# Mutations in a minibinder against aminoglycoside N(6')-acetyltransferase type 1

The target is aminoglycoside N(6')-acetyltransferase type 1.

Target sequence: MTGLLVRAATNEDVEGWLRLRLALWPHGEEAEFLDDIRRLLDDGRAFVAEEDERLVGFAEFSLRPYAEGCESSPVPYLEGWYVRPDARRRGYGRALVSAFESWAREHGFREVASDVLLENTESQQAHEALGFQEVERLVVYRKELTRE

Starting binder sequence: SFFEEVRLLMKQLNRASREAFANRADPGLMEGVYAILRVIKEVARDHPELVGLAQAMMEAESEDEFNDAFTEFVNVYFRLKREAEQ

Modelled complex:
């Protein structure tokens, strides 16, 4: 935990943050990601992890009007949380979430929320290790109907 | 019950609106949002605050305006629920 640099994102982080976002969400479009990043910066909705003047991770969040299992509105919602593979297991992931939670407490929020895909067991375990409680699982079904 | 019906509608609204704002190139997604809001107005017809906020969401000109009204809707919902439990 000592020596970890986690801080609020700034305009100087845009290029490094974009690269981390594309690693997390590889099918995203850069122009849309840049628009998202600008909005998040305007609202102060992101933290970055830095090692040797290079970004190694980020956490970004939103204020959602509604979150499953929550009893308040709006709710700070962890939307993206990523650490580069070569920087993992050094505490950056925990430090990023700690910064998010500290921001939420400082701004008077009583709860935070997040979601994880059912198949992503590693992320589920990471959330639980940080004290998140599972409140709901969703299994969604689709059936295409043929005409006739 | 009324509160369980509105809770399920808020869940549907949240999912539909997030999808619609994430896919702004598909205008049909907002029609689904408006359909849910019309159901909310019918279910909550005896609660003018909720109806007014549902209408404000239908009239919103931006995602921010929509979410502000949705936030207030959820806050009114929890206030009414707490009042009903006293």
């Amino acid at each position: 935990m000592t020596g970890l640099l986690v801080r609020a994102a700034t305009n100087e982080d845009v290029e490094g943050w974009l690269r981390l976002r594309l690693a997390l969400w590889p099918h995203g479009e850069e122009a849309e990601f840049l628009d998202d990043i600008r909005r998040l910066l305007d609202d102060g909705r992101a933290f970055v992890a830095e090692e040797d003047e290079r970004l190694v991770g980020f956490a970004e969040f939103s204020l959602r009007p509604y979150a499953e299992g929550c009893e308040s509105s709006p709710v700070p919602y962890l939307e993206g949380w990523y650490v580069r593979p070569d920087a993992r297991r050094r505490g950056y992931g925990r430090a990023l979430v700690s910064a998010f939670e500290s921001w939420a407490r400082e701004h008077g929020f009583r709860e935070v929320a997040s979601d994880v895909l059912l198949e992503n067991t590693e992320s589920q375990q990471a959330h639980e290790a940080l004290g998140f409680q599972e409140v709901e699982r969703l299994v969604v079904y689709r059936k295409e109907l043929t005409r006739e | 019950s009324f509160f369980e019906e509105v809770r399920l509608l808020m869940k549907q609204l949240n999912r539909a609106s997030r999808e619609a704002f994430a896919n702004r190139a598909d205008p049909g997604l907002m029609e689904g949002v408006y359909a849910i809001l019309r159901v909310i107005k019918e279910v909550a017809r005896d609660h003018p605050e909720l109806v007014g906020l549902a209408q404000a969401m239908m009239e919103a000109e931006s995602e921010d305006e929509f979410n502000d009204a949705f936030t207030e809707f959820v806050n009114v919902y929890f206030r009414l629920k707490r009042e009903a439990e006293q």

All structures and outcomes described here are computed predictions, not laboratory measurements.

## R18D/F78K

In the starting binder, Arg18 on helix 1 lies against the like-charged target Arg64 and forms a salt bridge with target Glu79. Binder Phe78, on helix 4, rests on target Glu71 and Ser72. In the modelled complex, R18D/F78K binds less favorably than the starting design. Asp18 pairs with target Arg64 but sits near the negative Glu79, while Lys78 hydrogen-bonds to the target backbone at Cys70 and Glu71. Exchanging one repulsion for another may gain little, and the new bonds may not repay the lost aromatic packing. Neither mutation is kept.

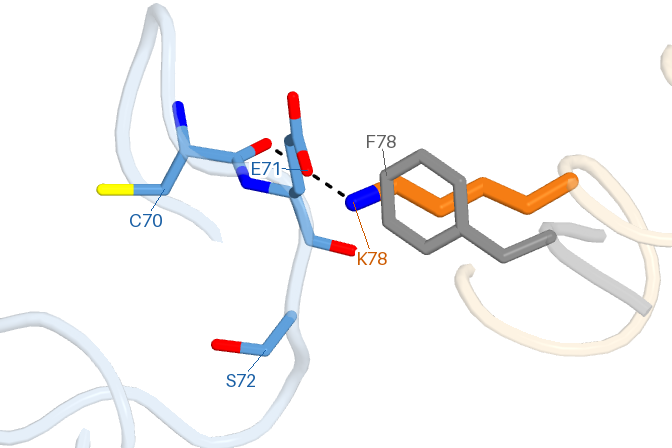
F78K beside target Cys70, Glu71 and Ser72, with the old side chain in gray, the new one in orange and target residues in blue. Throughout, dashed lines are the polar contacts of just the one model drawn; a bond that most other predictions lack is treated as absent in the text.

## K11D

Binder Lys11, on helix 1, contacts target Tyr66 and Glu68 and forms a salt bridge with Glu136. When K11D is introduced, predicted affinity holds. Asp11 lies near the acidic target Glu68 and Glu136, but both it and binder Arg7 now touch and hydrogen-bond to target Tyr66. These gains plausibly offset the repulsion. The starting design is retained.

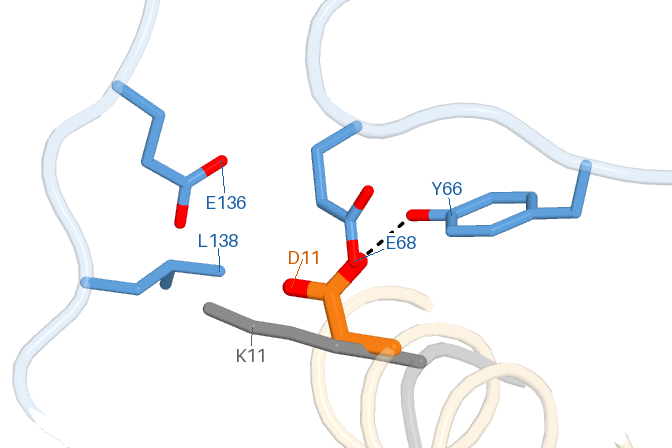
K11D with target Tyr66, Glu68, Glu136 and Leu138.

## F78Y

This mutation adds a hydroxyl to binder Phe78, which lies against target Glu71 and Ser72. The mutant's affinity is predicted to stay level with that of the starting design. Tyr78 keeps only the Glu71 contact, and binder Arg18 loses its salt bridge to target Glu79. The hydroxyl finds no evident partner, so the ring probably serves much as before. Phe78 stays.

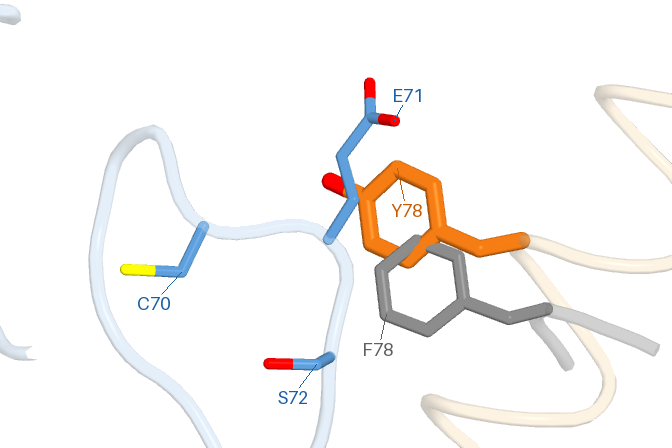
F78Y with target Cys70, Glu71 and Ser72.

## F70S

Binder Phe70, on helix 4, sits against the target loop residues Pro65 and Tyr66. For F70S, computed affinity is lower than for the starting design. Ser70 still meets Pro65 but no longer reaches Tyr66. A small polar side chain seems a poor substitute for a broad nonpolar face against these rings, and the mutation is discarded.

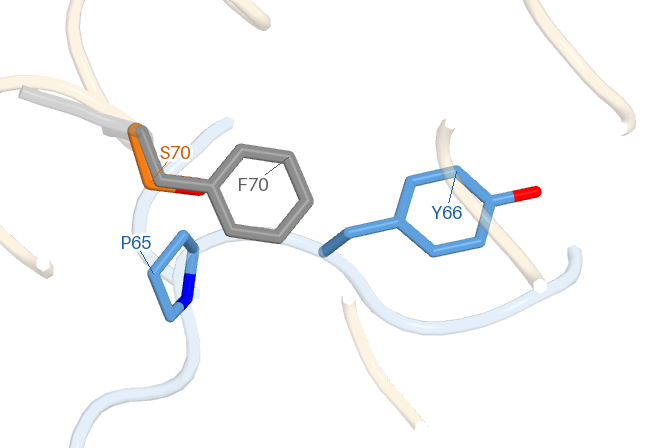
F70S with target Pro65 and Tyr66.

## F70G

Here the binder side chain that spans target Pro65 and Tyr66 is replaced by glycine's hydrogen. In the modelled complex, F70G binds less favorably than the starting design. Gly70 only grazes target Pro65. As with serine, lost ring packing is the likely cause, and glycine may also loosen the helix. Phe70 stays.

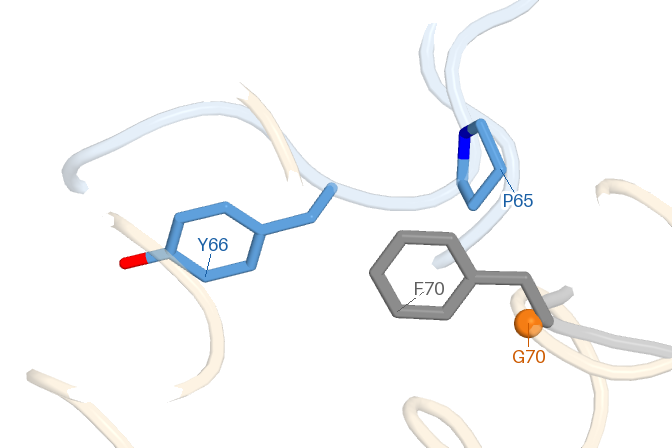
F70G with target Pro65 and Tyr66.

## N75R

Binder Asn75, on helix 4, touches target Ser73 and hydrogen-bonds to its backbone. With N75R in the binder, predicted affinity rises. Arg75 makes the same kinds of contact, while binder Phe78 loses touch with target Ser72, so the contacts do not explain the gain. A longer, positively charged donor may simply suit this loop better. N75R is carried forward as the best design so far.

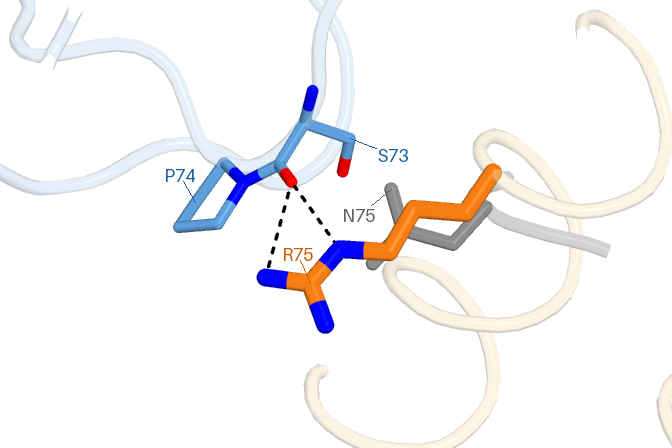
N75R with target Ser73 and Pro74.

## R15Y/R75F

Binder Arg15, on helix 1, only brushes target Leu138, whereas Arg75 bonds to the backbone of target Ser73. The affinity of R15Y/R75F is predicted to sink far below that of the best design so far. Tyr15 makes marginal contact with target Val140, and Phe75 scarcely reaches Ser73. Binder Lys11 and Thr71 gain contacts with target Glu68 and Pro65, respectively. The phenyl ring's inability to donate a hydrogen bond is a plausible cause, although Tyr15 may contribute. Both mutations are dropped.

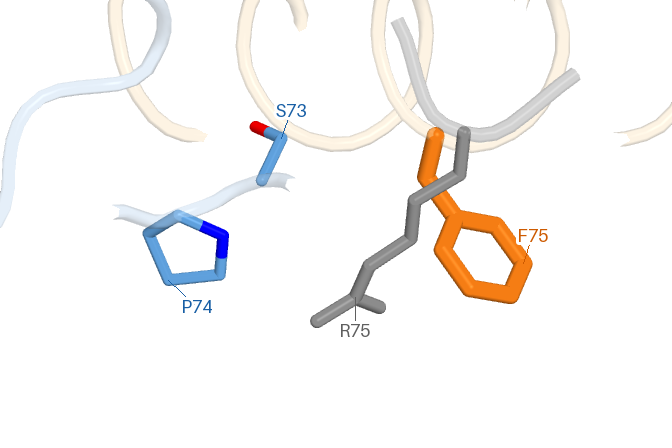
R75F with target Ser73 and Pro74.

## R15E/F70N

This mutant alters binder Arg15, at the edge of target Leu138, and binder Phe70, which covers target Pro65 and Tyr66. Its computed affinity is lower than that of the best design so far. Glu15 remains peripheral, and Asn70 contacts only Pro65. Target Tyr66 gains binder Phe78 as a neighbor but loses Lys11. The result fits the other Phe70 replacements, though the charge reversal could also matter. Neither mutation is kept.

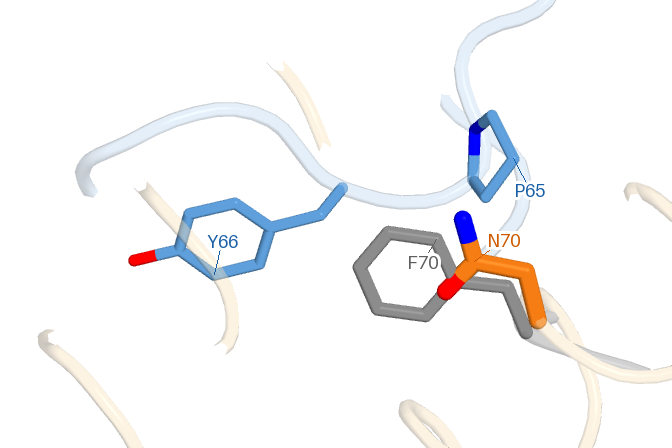
F70N with target Pro65 and Tyr66.

## R15A

Binder Arg15, with its glancing contact to target Leu138, is now mutated alone. In the modelled complex, R15A binds about as favorably as the best design so far. Ala15 has no persistent partner on the target, which suggests that the arginine contributes little in this background. The mutation is not adopted.

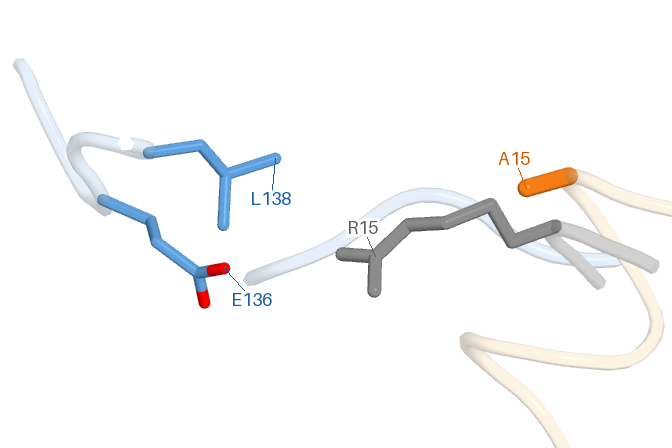
R15A with target Glu136 and Leu138.

## R7D

Binder Arg7, on helix 1, forms a salt bridge with target Glu68. When R7D reverses its charge, predicted affinity holds. Asp7 only skims target Tyr66, while binder Lys11 settles against Glu68. The salt bridge appears dispensable, or the Lys11 contact makes up for it. Arg7 stays.

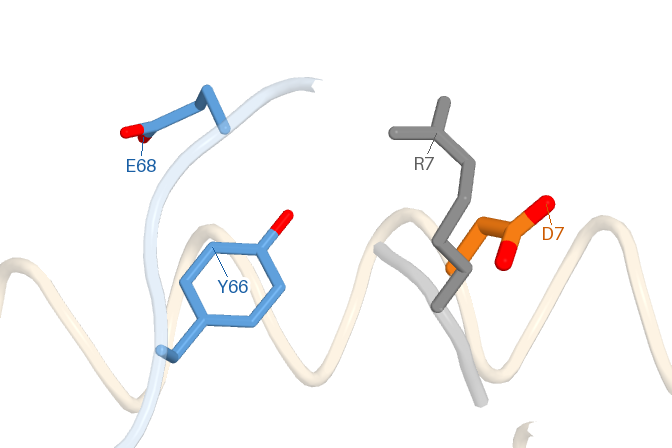
R7D with target Tyr66 and Glu68.

## K11A/N14S

Binder Lys11 and Asn14 both lean on target Tyr66 from helix 1, and Lys11 also pairs with target Glu136. The affinity of K11A/N14S is predicted to rise above that of the best design so far. Both smaller residues still contact Tyr66, and Ser14 adds a hydrogen bond to its backbone. The Lys11 salt bridge disappears, as does that between binder Arg7 and target Glu68. Shorter side chains may let the helix fit the loop more closely, but neither mutation can be credited alone. Both are carried forward with N75R.

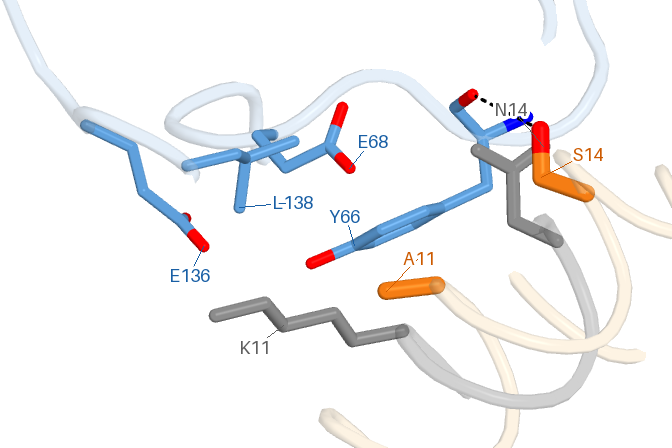
K11A/N14S with target Tyr66, Glu68, Glu136 and Leu138.

## R7I/R15W

In the updated binder, Arg7 forms a salt bridge with target Glu136, and Arg15 with target Glu68. For R7I/R15W, computed affinity is far lower than for the best design so far. The mutant cannot be placed reliably on the target, so its contacts are unknown. Each arginine was replaceable earlier, but they may matter more without Lys11, or the new hydrophobic side chains may fit poorly. Both arginines are retained.

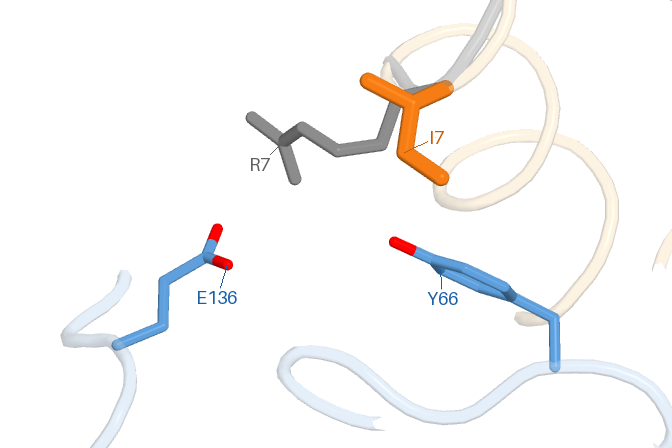
R7I with target Tyr66 and Glu136, shown with the mutant superimposed on the earlier design's pose.

## A11K/T71N

Binder Ala11 touches target Tyr66, and binder Thr71, on helix 4, meets target Ser73 through packing and a backbone hydrogen bond. In the modelled complex, A11K/T71N binds less favorably than the best design so far. Lys11 regains its salt bridge to target Glu136, and binder Arg7 its bridge to Glu68. Asn71 keeps the backbone bond, adds a side-chain bond to Ser73 and contacts target Pro65 and Pro74. These added contacts do not explain the decline, although lysine may undo a closer fit at Tyr66. The mutant is set aside.

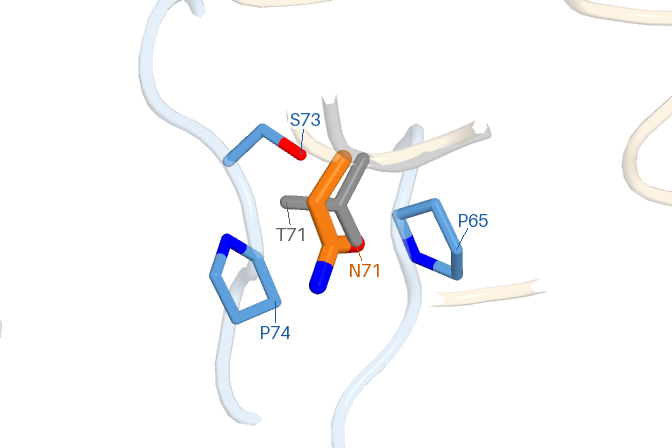
T71N with target Pro65, Ser73 and Pro74.

## N67W

Binder Asn67, on helix 4, rests on target Pro65. When N67W is introduced, predicted affinity falls. Trp67 still contacts only Pro65, while binder Arg7 and Phe78 gain contacts with target Tyr66 and Ser72, respectively. The cause is not evident from these contacts; the indole may add bulk without improving the fit. Asn67 stays.

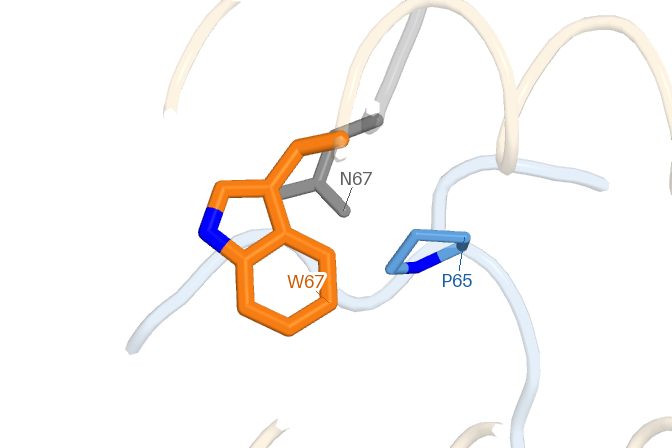
N67W with target Pro65.

## T71V/F78L

Binder Thr71 touches target Ser73 and shares a backbone hydrogen bond with it, while Phe78 now lies against target Tyr66 and Glu71. The affinity of T71V/F78L is expected to stay level with that of the best design so far. Val71 contacts target Pro65, Ser73 and Pro74, and Leu78 contacts Glu71 and Ser72. Nonpolar packing may balance the hydrogen bonds lost at binder positions 71 and 14. Neither mutation is adopted.

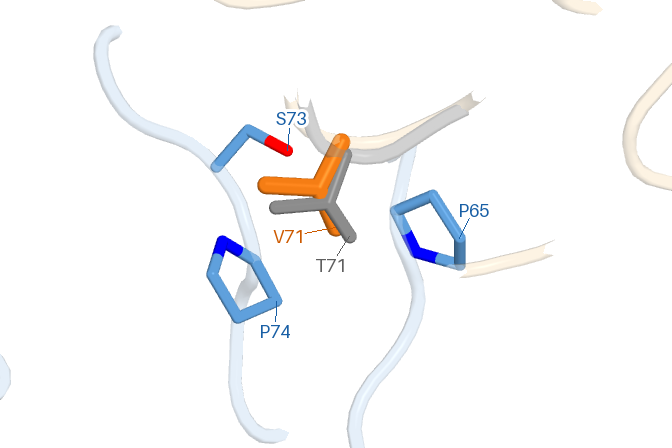
T71V with target Pro65, Ser73 and Pro74.

## R15F/R18A

Binder Arg15 pairs with target Glu68, and Arg18 lies against target Arg64 despite their shared charge. For R15F/R18A, computed affinity is lower than for the best design so far. Phe15 contacts target Asp115 and Leu138, while Ala18 hardly reaches Arg64. Binder Ala11 loses target Tyr66, Thr71 loses its bond to target Ser73, and binder Arg24 approaches the like-charged target Arg39. These scattered changes suggest a shift in seating that outweighs any relief of repulsion at Arg64. Both mutations are dropped.

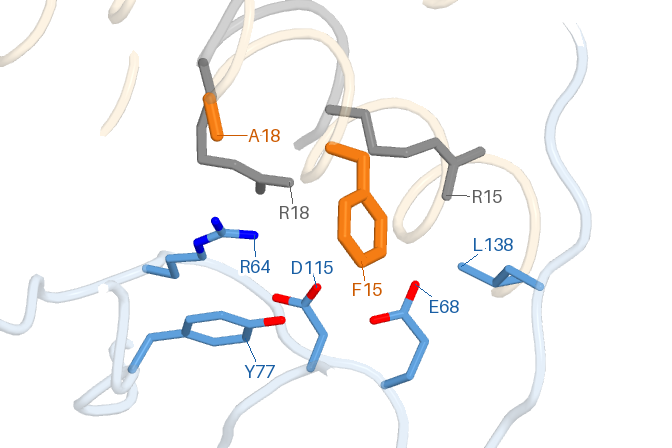
R15F/R18A with target Arg64, Glu68, Tyr77, Asp115 and Leu138.

## A11L/F78N

Binder Ala11 and Phe78 both contact target Tyr66, and Phe78 also covers target Glu71. In the modelled complex, A11L/F78N binds far less favorably than the best design so far. Leu11 reaches target Tyr66, Glu68 and Leu138, but Asn78 makes only faint contact with Glu71 and Ser72, and binder Ser14 loses its bond to the Tyr66 backbone. Leucine may hold helix 1 away from the loop while asparagine gives up nonpolar packing; their shares cannot be separated. Neither is kept.

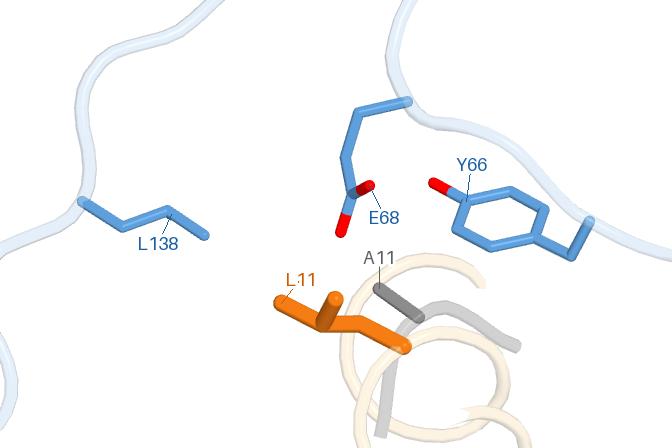
A11L with target Tyr66, Glu68 and Leu138.

## K11A/N14S/N75R

The best design overall is K11A/N14S/N75R. It is predicted to bind far more favorably than the starting design, and its interface is modelled with confidence.

Final binder sequence: SFFEEVRLLMAQLSRASREAFANRADPGLMEGVYAILRVIKEVARDHPELVGLAQAMMEAESEDEFNDAFTEFVRVYFRLKREAEQ

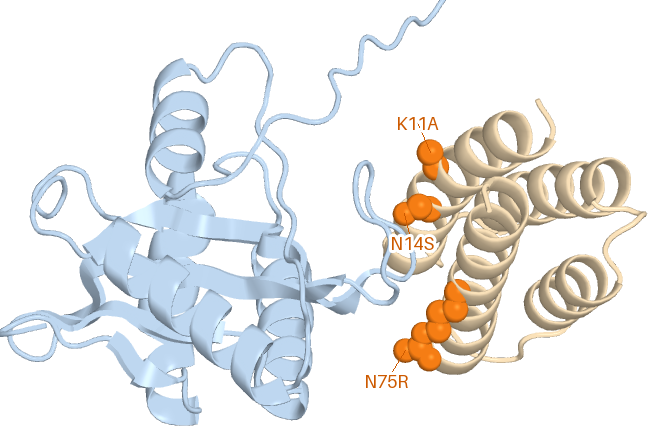
The final complex, with the target in pale blue, the binder in pale orange and the K11A/N14S/N75R side chains as orange spheres.

The predictions favor a binder whose helices 1 and 4 fit closely against the target loop from Pro65 to Pro74, especially Tyr66 and Ser73. On helix 1, they favor the small pair Ala11 and Ser14, which joins Met10 around target Tyr66 and bonds to its backbone. On helix 4, they favor phenylalanine at position 70 against target Pro65 and Tyr66, and arginine at 75 as a donor to the Ser73 backbone. Binder Val74 contacts both Tyr66 and Ser73 but, like Met10, is untested. Position 78 appears to suit an aromatic or sizeable nonpolar side chain, tolerating tyrosine alone or leucine together with Val71.

The predictions disfavor small or polar residues at binder position 70 and tryptophan at 67. Less directly, paired mutations argue against restoring bulk at 11 beside Ser14, placing lysine or asparagine at 78, removing the donor at 75, putting aromatics at 15 or replacing Arg18. Binder Arg7 and Arg15 are individually replaceable while Lys11 is present, but in the final design they pair with target Glu136 and Glu68 and are best not replaced together. Extra contacts alone do not reliably raise predicted affinity; close packing on the loop and hydrogen bonds to its backbone appear to be the better guide.